A histidine on a β-strand, among hydrophobic side chains and near a fringe of arginines and lysines, marks this site on the ribonuclease P protein component from a Bacillota bacterium. The binder is a 117-residue nanobody, numbered sequentially rather than by an antibody scheme. All structures and binding effects here are inferred by computation, not observed.

Target sequence: MKREQRLTRREDFRRVYRNGSIKFGRYLVVHLLPVTDGSTKVGISVSKKVGNAVVRNRVKRRLREIVRLNWEQLPERHYVVFGAKAKSRYASHQQLQADFHQLLKV

Starting design: QVQLQESGGGLVQPGGSLRLSCAASGFTFSDYAMRWYRQAPGEEREFVAFILGDDDYINYADSVKGRFTISRDNGKNTLYLQMNSLKPEDTAVYFCVAQGSGETPSWGQGTQVTVSS

Here is the predicted structure of the unmutated complex.
Amino acid sequence: MKREQRLTRREDFRRVYRNGSIKFGRYLVVHLLPVTDGSTKVGISVSKKVGNAVVRNRVKRRLREIVRLNWEQLPERHYVVFGAKAKSRYASHQQLQADFHQLLKV
Amino acid sequence: QVQLQESGGGLVQPGGSLRLSCAASGFTFSDYAMRWYRQAPGEEREFVAFILGDDDYINYADSVKGRFTISRDNGKNTLYLQMNSLKPEDTAVYFCVAQGSGETPSWGQGTQVTVSS
């Protein structure tokens, strides 16, 4: 993901958790918050239940790649936070990608 | 229909503890994300804690990390917030919030927590 596409501010994550809608998948959860004066940005949060730092960083890297390759499927003018659930440490790339697509269906 | 009832609030001295409960009905509790929010007088509602289903994913506001613990008992359809090392700035009305996939959040009526010396 490009730097401008990343949700990085702690307060913006709080806005998304506070006010966003939520959709549940098998491996992922997505939080969606419409924004009126910004472009779409993506944050990724990986639960500590996923594993140690090595495992969590691997899952985070896989999610970043899926988001990068499928950016046009994201809603316009949203702050989007993906949460990786414990089961995601066992998910193949294809399983994560299928979950991503299912979560973003209208 | 989502119904949420908070309890366990009260008056406590700084450093004390309280345990909040939220009894839930009218939905499949284990399928819902659960949250605690709080609102101090004259302030906006503030996120406190989030728990997904069977404890797979938990997040806290930075201001409460290490002091508060969110948990849920899906067999009793009840959400909990254990609050330790309470501070005056924790004084607020605490709300239980439930959200299903693709749904708008449902809010409880709140329970008052007052921390004063």

Problem 1. What does N59Y, in CDR2, do to the starting design?

Solution. It is predicted to improve binding and becomes the running best. The starting design cannot be placed reliably, so its contacts are unknown. The new tyrosine rests against target Y17, and this aromatic pairing may help settle the binder.

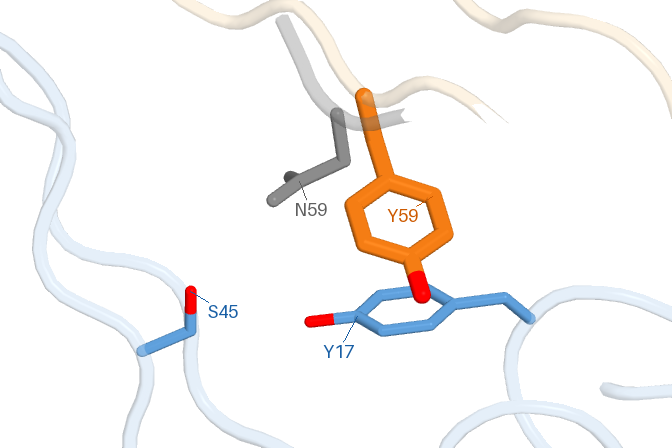
N59Y beside target Y17 and S45, with the old side chain gray, the new one orange and target residues blue. Throughout, dashed lines are the polar contacts of just the one model drawn; the description keeps to bonds found in a majority of the models.

Problem 2. How does shortening a CDR2 side chain with L52V fare?

Solution. The predicted effect is positive, and the mutation is kept. Leucine touches target F24 and K85, while valine retains only F24. Binder F50 also shifts from target I22 to Y17, so the smaller residue may let its neighbours sit better.

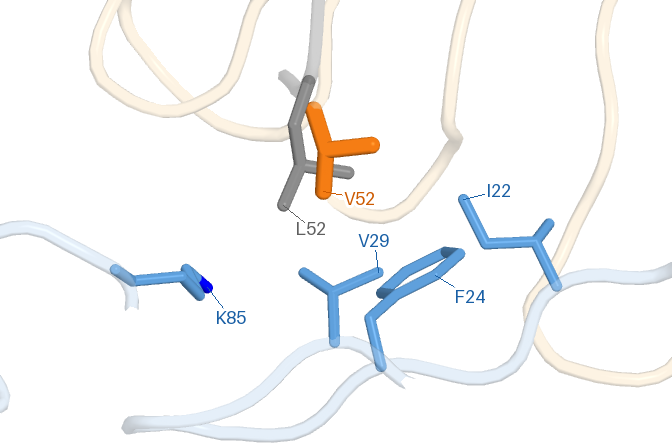
L52V with target I22, F24, V29 and K85.

Problem 3. What follows from Y57L, also in CDR2?

Solution. This design is expected to be a much weaker binder, so Y57 stays. Tyrosine lies against target V29, H31 and G83 and hydrogen-bonds to H31. Leucine keeps V29 and G83 and adds target S47, but loses the histidine, probably the costly change.

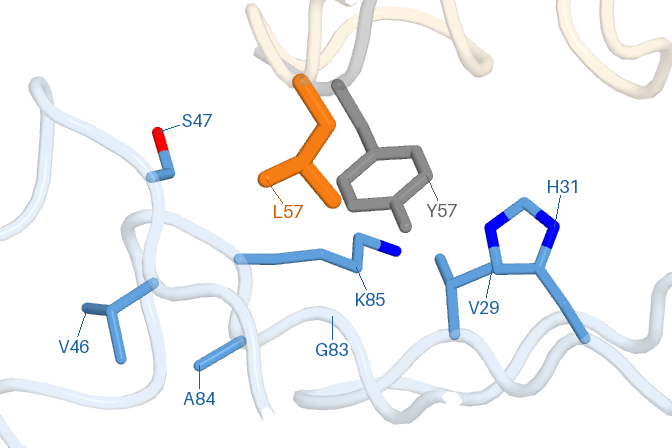
Y57L with target V29, H31, S47 and G83.

Problem 4. Does D31M, in CDR1, change the prediction?

Solution. It scores level with the running best and is not kept. Aspartate and methionine alike only graze target F24, suggesting a position at the edge of the interface.

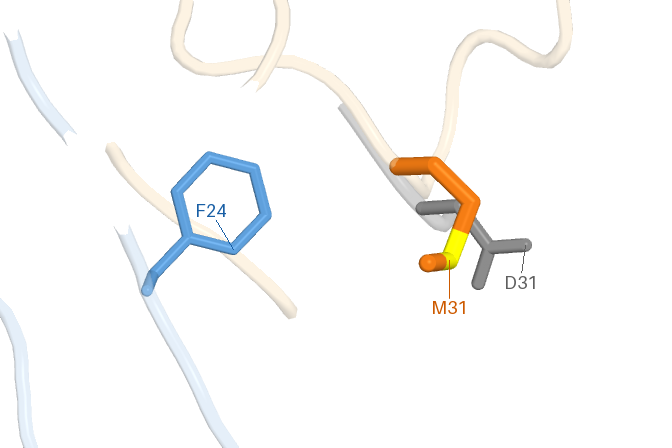
D31M with target F24.

Problem 5. What about a branched side chain there, with D31V?

Solution. The predicted effect is neutral, and D31 remains. Valine likewise hardly reaches target F24. Binder D56 gains a salt bridge to target K49 as binder D55 loses a backbone hydrogen bond to it, possibly an even trade.

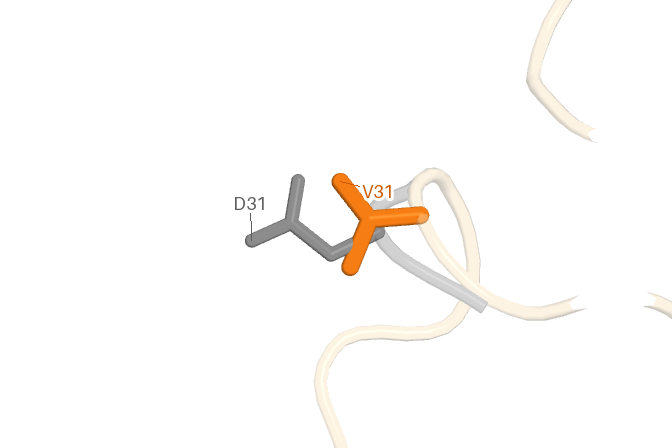
D31V, with no target residue close enough to draw.

Problem 6. How does the larger D31I compare?

Solution. Binding is expected to stay about the same, and the running best stands. Isoleucine also just brushes target F24. A new salt bridge between binder D54 and target K85 brings no evident benefit.

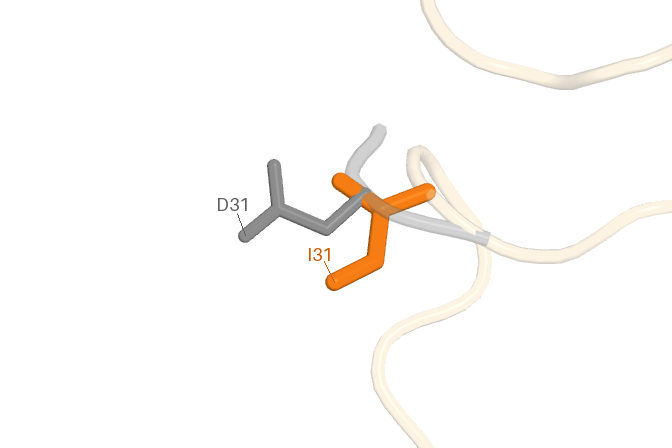
D31I, with no target residue near enough to show.

Problem 7. What happens when Q99E places a negative charge in CDR3?

Solution. It is expected to help and is carried forward. Glutamine leans on target I22, whereas glutamate meets target S21 and hydrogen-bonds to the I22 backbone. Binder R35 gains a hydrogen bond to the backbone of target G20. A carboxylate is a good acceptor for a backbone NH, which may explain the gain.

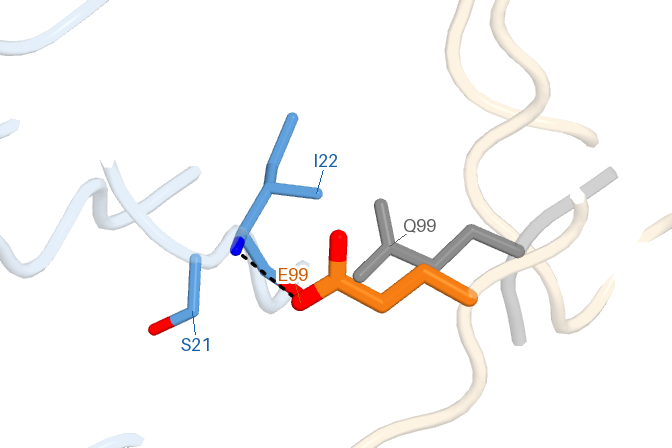
Q99E with target S21 and I22.

Problem 8. F50N swaps a CDR2 ring for a small amide. What is the result?

Solution. The design scores far below the running best and is dropped. Phenylalanine spans target Y17, I22 and H31, while asparagine scarcely reaches I22 and H31. It probably leaves this patch poorly covered.

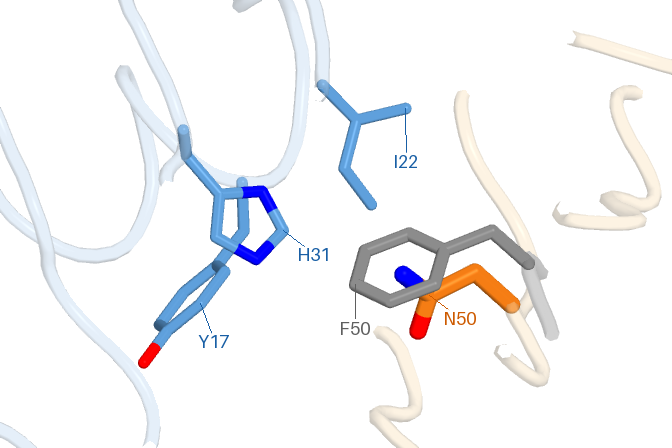
F50N with target Y17, I22 and H31.

Problem 9. With E99 in place, what does V52L do?

Solution. It is predicted to impair binding, so valine stays. Valine now contacts target F24 and V29, while leucine contacts F24 and K85. With leucine, binder F50 loses target Y17 and binder Y57 loses its packing against target H31, suggesting that extra bulk disturbs the neighbouring rings.

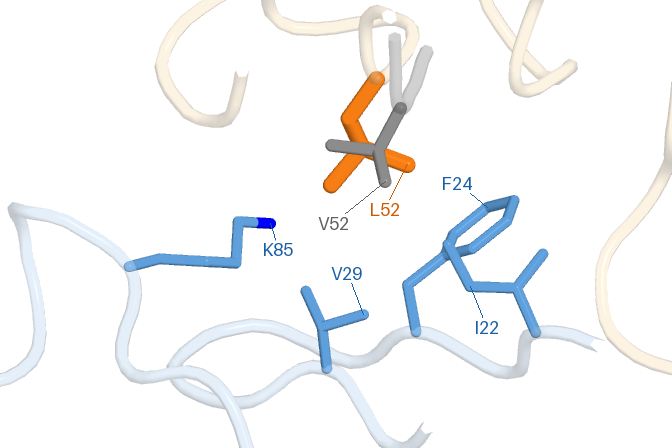
V52L with target I22, F24, V29 and K85.

Problem 10. How does Y57V affect the design?

Solution. The predicted effect is strongly negative, and the mutation is discarded. Valine touches target K85 but gives up the tyrosine's contacts with V29, G83 and H31, including the hydrogen bond. Like leucine, it appears to lack the necessary reach and polar tip.

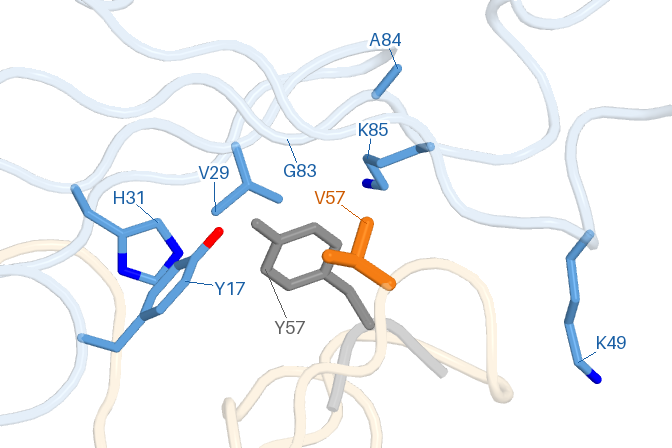
Y57V with target V29, H31, G83 and K85.

Problem 11. What does another CDR3 acid, S101E, bring?

Solution. No appreciable change is predicted, and S101 is retained. Serine skims target K23, and glutamate packs against it without forming a salt bridge. The added contact seems to count for little.

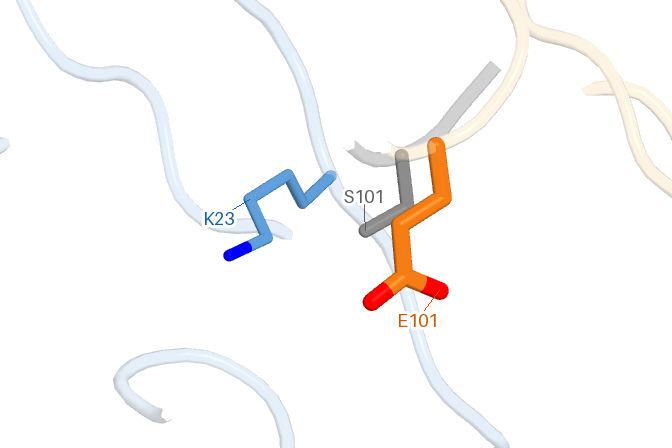
S101E with target K23.

Problem 12. How does a longer amide, F50Q, fare?

Solution. It is expected to hurt badly, so F50 stays. Glutamine hydrogen-bonds to target H31 but loses the ring's packing against Y17, I22 and H31. New salt bridges, from binder E44 to target R18 and binder D62 to target R10, apparently cannot make up for the losses.

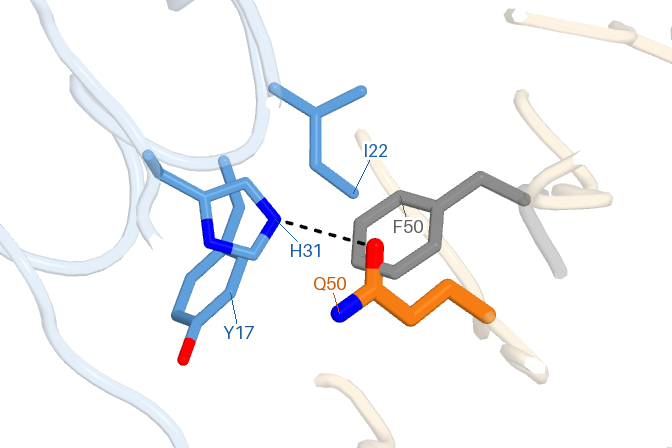
F50Q with target Y17, I22 and H31.

Problem 13. What if Y59M replaces a ring with a flexible chain?

Solution. The design is expected to be a weaker binder and is set aside. Both residues lie against target Y17, so that contact alone does not explain the result. A ring may fit more closely, or shifts elsewhere may matter, such as binder F47 leaving target R18.

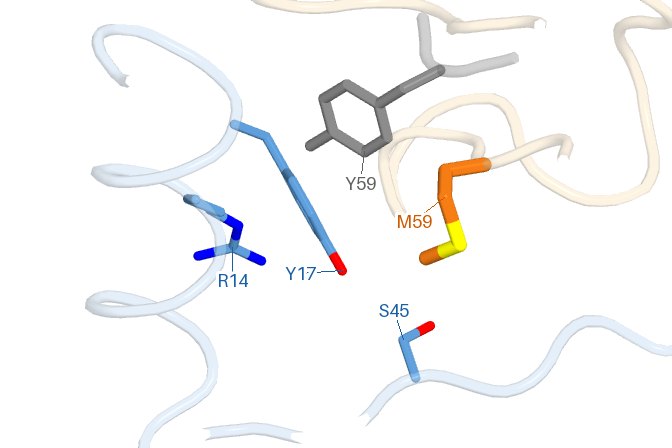
Y59M with target R14, Y17 and S45.

Problem 14. What does a charge at that position, Y59D, do?

Solution. It is predicted to impair binding greatly, and Y59 is kept. Aspartate forms salt bridges with target R14 and R18 but abandons Y17, while binder F50 loses target I22. Charge pairs, which compete with water, seem a poor substitute for aromatic packing here.

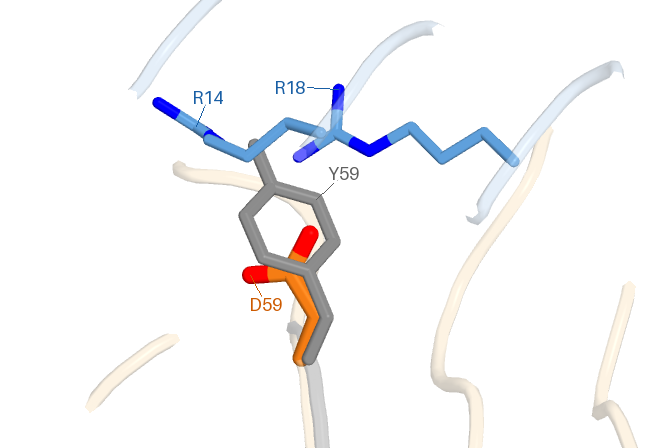
Y59D with target R14 and R18, the old binder laid onto the new pose.

Problem 15. How does a hydrophobic residue in CDR3, E99I, compare?

Solution. It scores below the running best and is not adopted. Glutamate's contact with target S21 and its bond to the I22 backbone give way to glancing contact with I22 and F24. Isoleucine's side chain cannot accept a hydrogen bond, a likely reason for the decline.

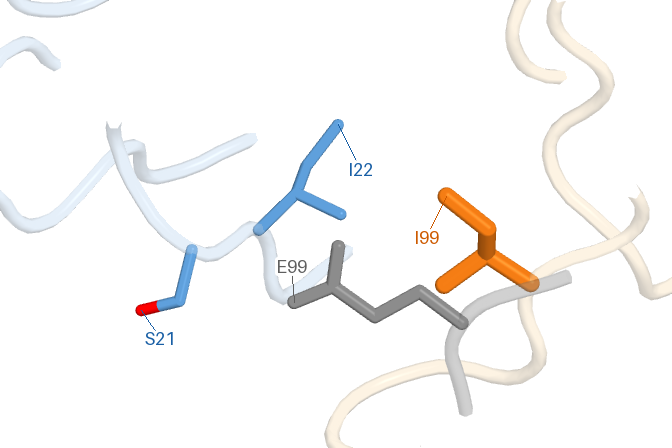
E99I with target S21 and I22.

Problem 16. What is the effect of R35T, in CDR1?

Solution. It is expected to hurt, so R35 remains. Arginine lies along target I22 and hydrogen-bonds to the backbone of target G20. Threonine, presumably too short, makes no lasting contact with the target.

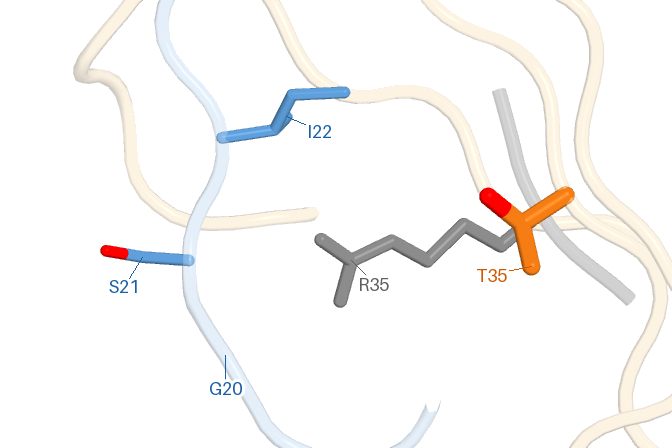
R35T with target G20, S21 and I22.

The best design overall is L52V+N59Y+Q99E. It is expected to be a far stronger binder than the starting design, though its modelled interface is only moderately confident.

Final design: QVQLQESGGGLVQPGGSLRLSCAASGFTFSDYAMRWYRQAPGEEREFVAFIVGDDDYIYYADSVKGRFTISRDNGKNTLYLQMNSLKPEDTAVYFCVAEGSGETPSWGQGTQVTVSS

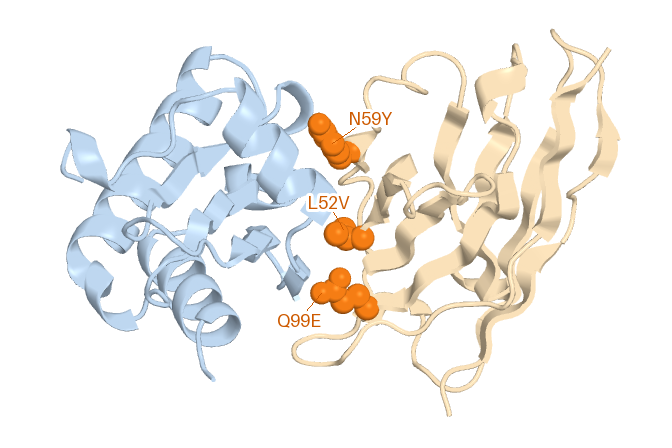
The final complex, with the target pale blue, the binder pale orange and the side chains that differ from the start as orange spheres.

For this target, the predictions favor an aromatic CDR2: binder F50 across target Y17, I22 and H31, binder Y57 packed against and hydrogen-bonded to target H31, and binder Y59 against target Y17. At binder position 52, a compact valine suits target F24 and V29 better than leucine does. Beside this core, they favor long polar side chains that reach the target's backbone, with binder R35 bonding to target G20 and binder E99 to target I22.

The substitutions tried at binder positions 31 and 101 make little predicted difference. The changes to avoid are replacing the core rings with aliphatic or amide side chains, giving up the backbone hydrogen bonds, and trading aromatic packing for salt bridges to the target's basic fringe.